The target was the molybdenum-pterin binding protein from Oleidesulfovibrio.

Target sequence: METSARNTFSGTVTAVTSSAVQSEVVITTASGNQIVTTITNNSRDRLGIAVGKKATALVKAPFVMLEKAAEPSPTSARNAFAGTVTGTIADEVVTEVNGTLQDGTPVCAVITTASAKKLGVEKGAKFIFFFKAPSPILVMD

Starting minibinder: SISIDAEEIDSDDDAEIVAAMQEFYEKYGLDFNGDSPNGDLVGYAWYDEDEDKYVIYVDSYIR

Predicted complex (target, then binder):
């Protein structure tokens, strides 16, 4: 509902893979983007997670990271999407980076201004926007 | 992996969250993305649904 998370990825649960204590949940958006999120098995059961259910992954802007590359590197991040910076809002400490993924999905990251300068973040620049699988909040319809 | 440390985030303000994460990552020598130079540690933030809180973790890749 109301949340400080700037990033919203809505779709259908297309896979659930469970270990003894945790479940990996894959949400596939209408455009075919796949969001991988890790939740506890207790949360899976409490939320009623199952293949075919509609779900939304919420990601706070500070948890979205940037990589200056044409292709995602072999990092631990399970969620990596090519995008283009559409604007920035910065003070001397932090820079909010707004972008658009290839499918038109808006994305927002908040990084240190030092990192934004080091990476060359500016309108029109291309980046990989990525976040780690444990970071999303999973909300069910 | 093995969890090395964790810190709860008490704020919904993006600037405060970034500051807390960066301070915690610096403690373990991680870069702003939470990655170590040697690939032996990783920092990330996680949402604890039961406590309705965000937690910053540093995990070790074993061996």
């Amino acid at each position: 509902m109301e949340t400080s998370a700037r990033n919203t990825f809505s779709g259908t649960v297309t896979a659930v893979t469970s270990s003894a204590v945790q479940s990996e949940v894959v949400i596939t958006t209408a455009s075919g983007n796949q969001i991988v999120t890790t939740i506890t098995n207790n949360s899976r059961d409490r939320l009623g997670i199952a293949v075919g259910k509609k779900a939304t992954a919420l990601v706070k802007a500070p948890f979205v990271m940037l990589e200056k590359a044409a292709e995602p590197s072999p990092t631990s991040a399970r969620n990596a999407f090519a995008g283009t910076v559409t604007g920035t809002i910065a003070d001397e400490v932090v820079t909010e980076v707004n972008g658009t993924l290839q499918d038109g999905t808006p994305v927002c990251a908040v990084i240190t201004t030092a990192s934004a300068k080091k990476l060359g973040v500016e309108k029109g620049a291309k980046f990989i926007f990525f976040f780690k699988a444990p970071s999303p909040i999973l909300v069910m319809d | 992996s093995i969890s090395i440390d964790a810190e709860e985030i008490d704020s919904d303000d993006d600037a405060e969250i970034v500051a807390a994460m960066q301070e915690f990552y610096e403690k373990y020598g991680l870069d702003f993305n939470g990655d170590s130079p040697n690939g032996d540690l990783v920092g990330y933030a996680w949402y604890d649904e039961d406590e309705d809180k965000y937690v910053i973790y540093v995990d070790s890749y074993i061996r």

Every structure and binding outcome described here was predicted by computation, not measured.

Trial 1 applied E23K/A45G/W46Y to the starting binder. E23, in helix 1, had no steady target contact. In strand 2, A45 touched the target's F63 and made a backbone hydrogen bond to S135, while W46 rested on P134. The variant was predicted to outbind the start by a wide margin and became the incumbent. G45 kept the hydrogen bond without touching F63, Y46 stayed on P134, and K23 remained uninvolved. The binder's D12 and D14 newly engaged the target's K60. Smaller side chains may have let the strand settle better, though no single mutation could be credited.

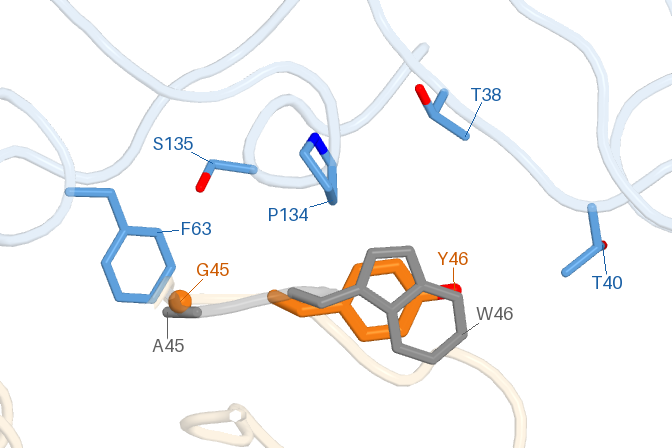
A45G/W46Y near the target's F63, P134 and S135, with old side chains in gray, new ones in orange and target residues in blue. Here and below, any dashes link polar atoms that lie close in one sampled model; only those that persist from model to model count as bonds in the text.

Trial 2 made D14Y/A15L/E49D. In helix 1, D14 formed salt bridges with the target's R6 and K60, and A15 touched V94. The loop residue E49 bonded to the target's S43 and R46. The substitutions sharply reduced predicted affinity, and the incumbent stayed. No reliable pose emerged, but replacing an acid between basic residues with a bulky ring was a plausible cause.

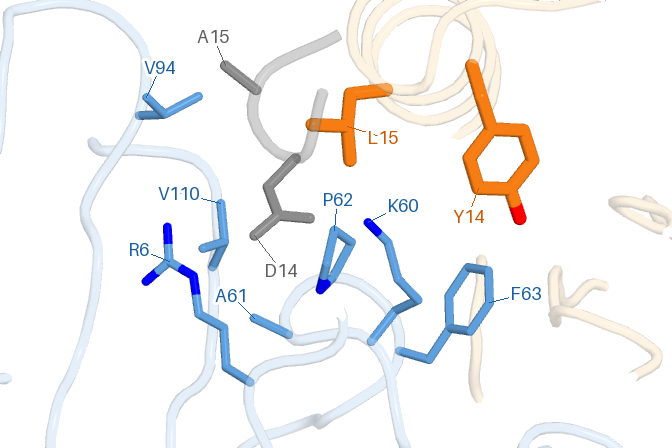
D14Y/A15L laid onto the earlier design's pose, near the target's R6, K60, P62 and V94.

Trial 3 introduced I17M/Y47M/E49Y. I17, in helix 1, lay against the target's P62 and F63; Y47, in strand 2, met M1 and I137; and E49 paired with R46. This set was expected to weaken the complex greatly and was dropped. M17 kept its partners, M47 retained only I137, and Y49 traded the salt bridge for packing around the target's I39 and L47. Backbone hydrogen bonds to the target's K132 also vanished, suggesting that the new packing did not repay the lost polar contacts.

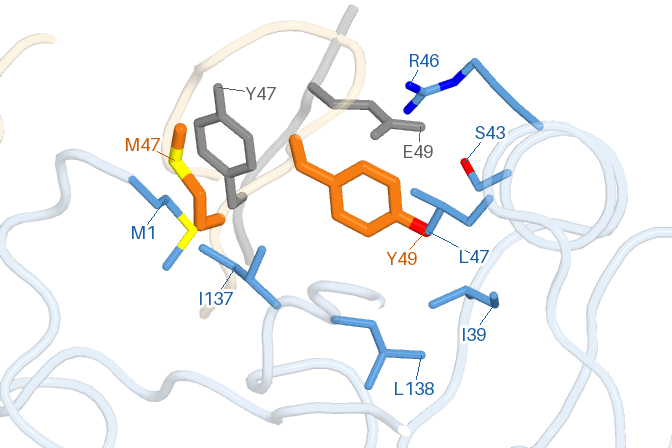
E49Y/Y47M with the target's M1, I39, S43, R46, L47 and I137.

Trial 4 changed two of the same residues with Y47M/E49S. Modeled binding fell far below the incumbent's. M47 again held only the target's I137, and S49 merely grazed R46. Serine is short and uncharged, so the missing salt bridge may have mattered, as may the missing ring at position 47.

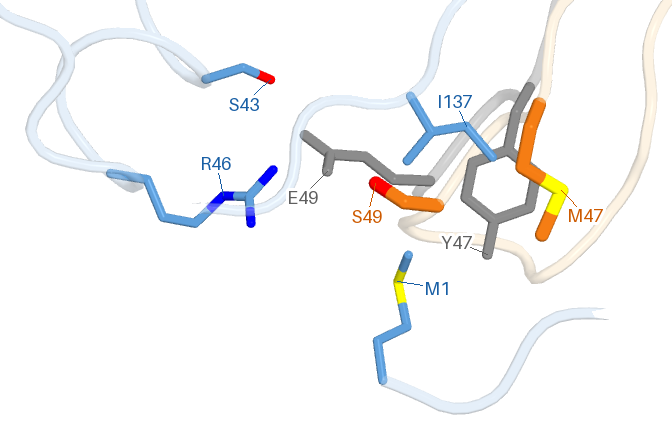
Y47M/E49S with the target's M1, S43, R46 and I137.

Trial 5 combined N33D/Y47F. The loop residue N33 lay on the target's M65 and F130 and hydrogen-bonded to L66 and K132, while Y47 touched M1 and I137. When the pair was modeled, the complex was strongly destabilized, so neither mutation was kept. D33 retained only F130, and F47 only I137. Aspartate lacks asparagine's hydrogen-donating amide and probably suited this largely nonpolar patch less well.

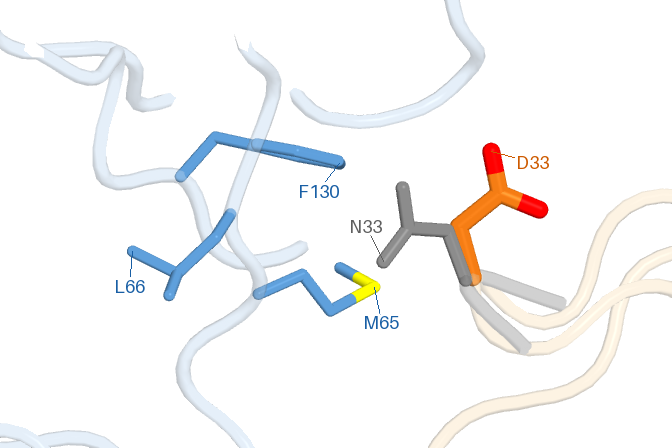
N33D beside the target's M65, L66 and F130.

Trial 6 tested D12W/E49D. D12, in the loop before helix 1, bonded to the target's S4 and K60, and E49 to S43 and R46. The variant was predicted to underperform the incumbent badly. W12 kept the backbone bond to K60 but lost the salt bridge and the bonds to S4, whereas D49 preserved both its partners. The contacts therefore pointed to position 12, without isolating it.

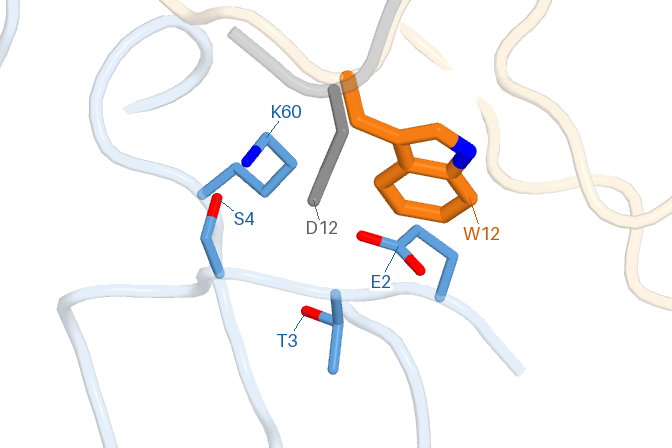
D12W near the target's S4 and K60.

Trial 7 brought V18L/A19V to helix 1. V18 touched the target's V110 and I111, and A19 had no stable partner. The substitutions enhanced predicted affinity, and this variant became the incumbent. L18 also reached the target's P62, V94 and T112, while V19 only brushed V93 and V94. The longer leucine probably filled this hydrophobic patch more completely.

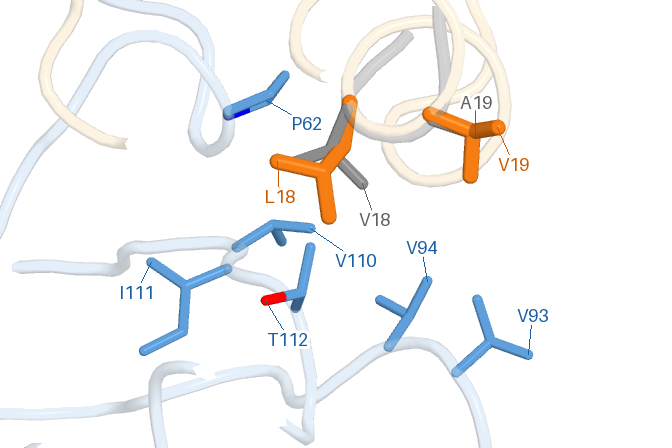
V18L/A19V among the target's P62, V93, V94, V110, I111 and T112.

Trial 8 made N33Q/D35Y/Y47W. N33 contacted the target's M65, F130 and K132, the nearby D35 formed a salt bridge with K132, and Y47 touched I137. The combination was expected to weaken the complex considerably and was discarded. Q33 shifted to M65 and L66, Y35 lay on T75 and F130, and W47 stayed on I137. The target's K132 lost its salt bridge and its contacts with the binder's V42 and G43, which a new backbone bond from L41 apparently could not offset.

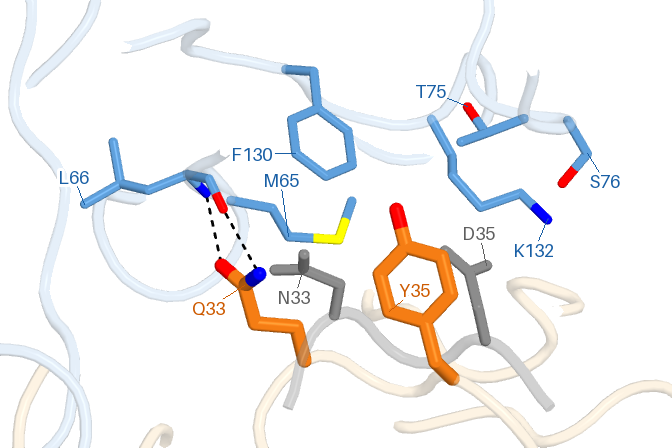
N33Q/D35Y with the target's M65, L66, T75, F130 and K132.

Trial 9 introduced D12Y/D14I/Y54W. Both aspartates engaged the target's K60, and Y54, in strand 3, rested on K60 and F63. Predicted binding was much reduced, leaving the incumbent in place. As when D14 became tyrosine, the binder could not be placed with confidence. Stripping acids from beside the lysine was a likely contributor.

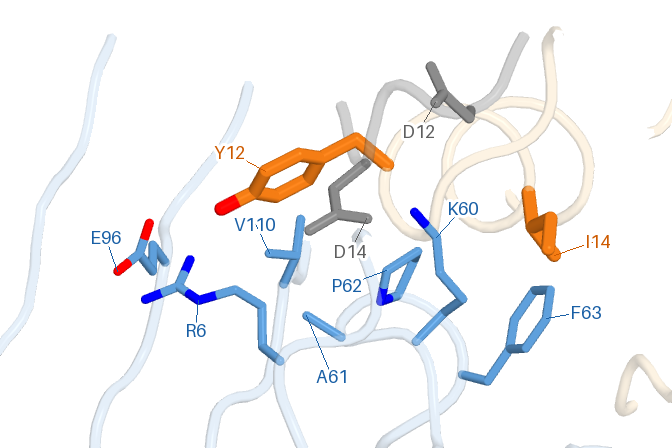
D14I/D12Y laid onto the earlier design's pose, near the target's R6, K60, P62 and V110.

Trial 10 applied G45A/Y46L to strand 2, where G45 bonded to the target's S135 and Y46 covered P134. The modeled complex was greatly destabilized, and the incumbent stood. A45 regained F63 and L46 still touched P134, so the contacts offered no clear explanation. Aromatic rings stack well on proline, which leucine may have imitated poorly; the added methyl at position 45 could also have been costly.

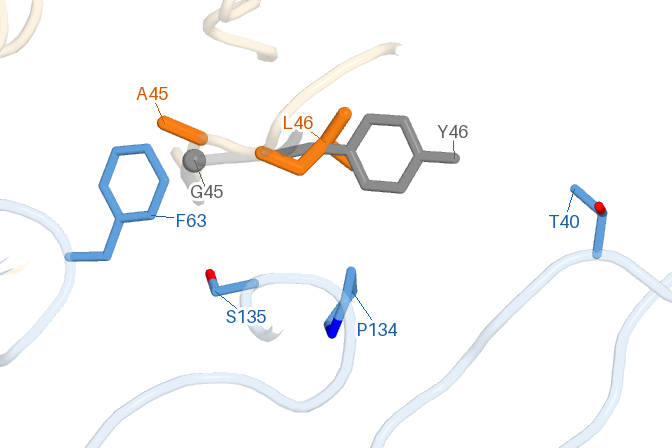
G45A/Y46L beside the target's F63, P134 and S135.

Trial 11 paired I17A/E49L. I17 sat on the target's P62 and F63, and E49 bonded to S43 and R46. This binder was predicted to fall far short of the incumbent. A17 scarcely reached P62, and L49 lay against I137 instead of its polar partners. Both the lost hydrophobic bulk and the lost charge probably hurt.

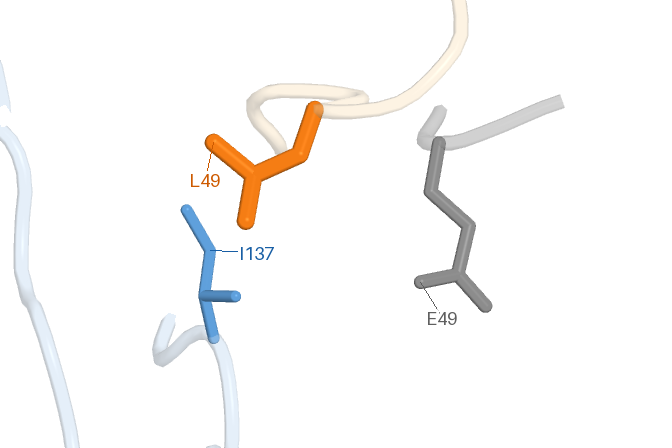
E49L near the target's I137, with the old binder laid onto the new pose.

Trial 12 combined N33D/E49D, at residues contacting the target's M65, F130 and K132, and its S43 and R46, respectively. The substitutions reduced predicted affinity and were not retained. D33 kept its contacts this time, and D49 held R46 but lost S43. A shorter reach at position 49, or a charge against nonpolar residues at 33, may have been responsible.

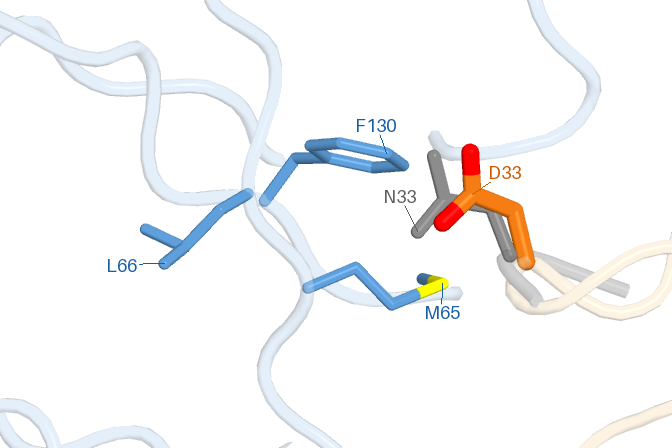
N33D with the target's M65, L66 and F130.

Trial 13 made E16A/F32E. E16, in helix 1, had no lasting target contact, and the loop residue F32 leaned on the target's S115 and L119. The pair was expected to strengthen the complex and gave the new incumbent. A16 made no steady contact either, but E32 hydrogen-bonded to S115 and formed a salt bridge with K118. The binder's D14 also regained the target's R6. Glutamate seemed to suit this polar helix surface better than a ring, although E16A may have helped indirectly.

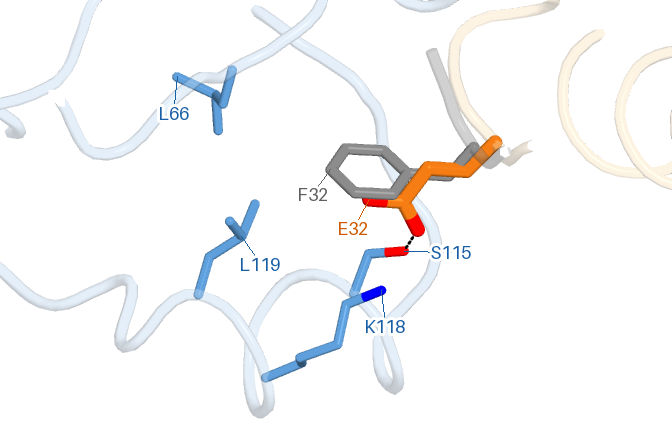
F32E near the target's S115, K118 and L119.

Trial 14 tested A15S/Y54H. A15 touched the target's V94, and Y54 spanned K60 and F63. Computed binding declined, so the incumbent remained. S15 still met V94, but H54 lost F63, and the binder's L18 left P62. Both replacements were more polar and probably matched these hydrophobic partners less well.

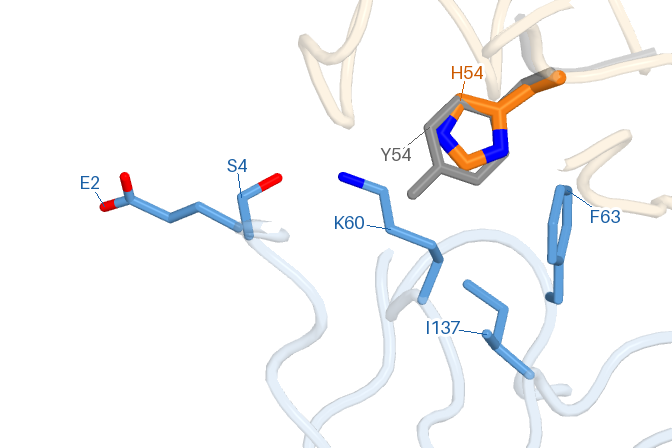
Y54H near the target's K60 and F63.

Trial 15 introduced E49D/Y54H, where E49 paired with the target's R46 and Y54 lay on K60 and F63. The modeled complex was severely destabilized, and the variant was set aside. D49 had no steady contact, H54 again missed F63, and the binder's I17, L18 and Y46 each lost a packing partner. Shortening both side chains appeared to loosen the wider interface.

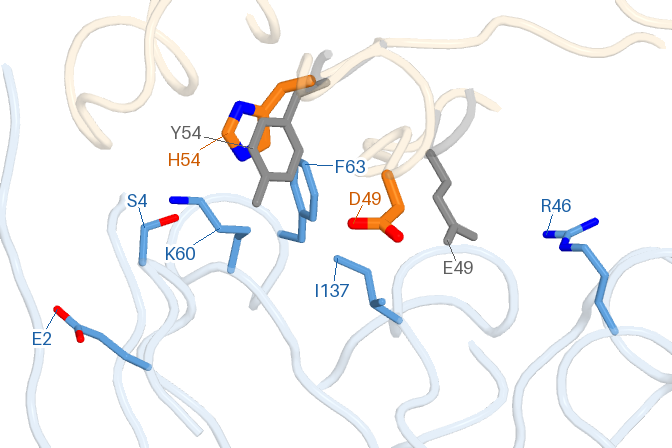
Y54H/E49D with the target's R46, K60 and F63.

Trial 16 applied D14E/V42Y/G45L. D14 bridged the target's R6 and K60, V42 in strand 2 touched K132, and G45 bonded to S135. The variant was predicted to underperform the incumbent. E14 kept R6 but lost K60, Y42 moved to S76, and L45 added packing on P62 and F63. The binder's D12 also lost K60, so the larger side chains may have displaced the binder from that lysine.

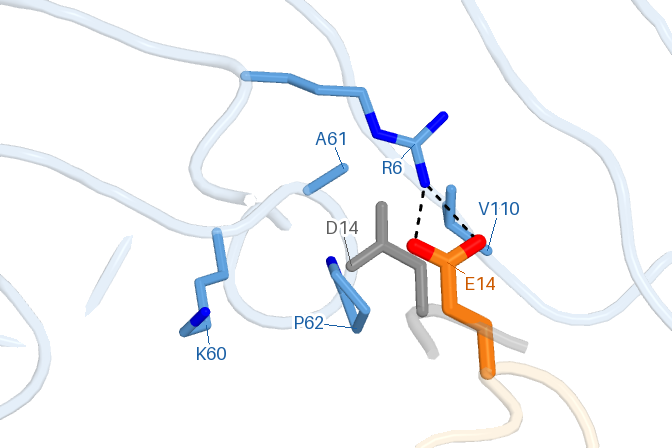
D14E with the target's R6, K60, P62 and V110.

The best design came from trial 13 and carried E16A/V18L/A19V/E23K/F32E/A45G/W46Y. It had a confidently modeled interface and was predicted to bind far better than the start.

Final sequence: SISIDAEEIDSDDDAAILVAMQKFYEKYGLDENGDSPNGDLVGYGYYDEDEDKYVIYVDSYIR

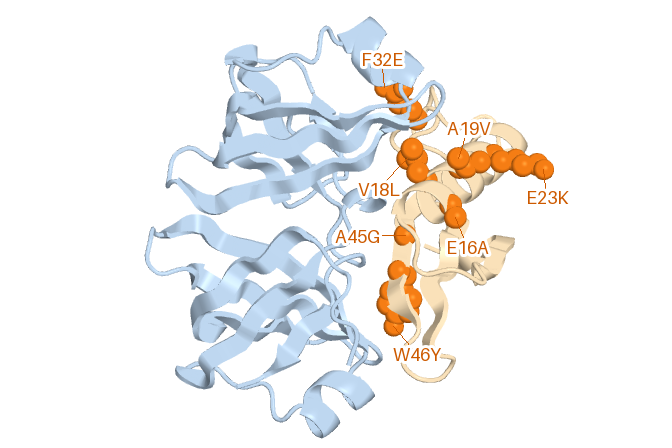
The final complex, with the target in pale blue, the binder in pale orange and side chains that differ from the start as orange spheres.

Although mutations were only tested in groups, the predictions favored a hydrophobic center flanked by charge pairs. The binder's I17, L18, M21 and Y54 covered the target's P62 and F63, with L18 extending to V94 and V110. Strand 2 did best with glycine at 45, bonded through its backbone to the target's S135, and tyrosines at 46 and 47 against P134 and I137. The neutral amide of N33 was preferred beside the target's M65 and F130.

Around this center, the predictions favored binder acids facing target bases: D14 at R6 and K60, with D12 nearby, E32 at K118, D35 at K132 and E49 at R46. They disfavored variants that replaced these acids with hydrophobic residues, changed side-chain length at 14 or 49, shrank I17 or Y54, or added a side chain at 45.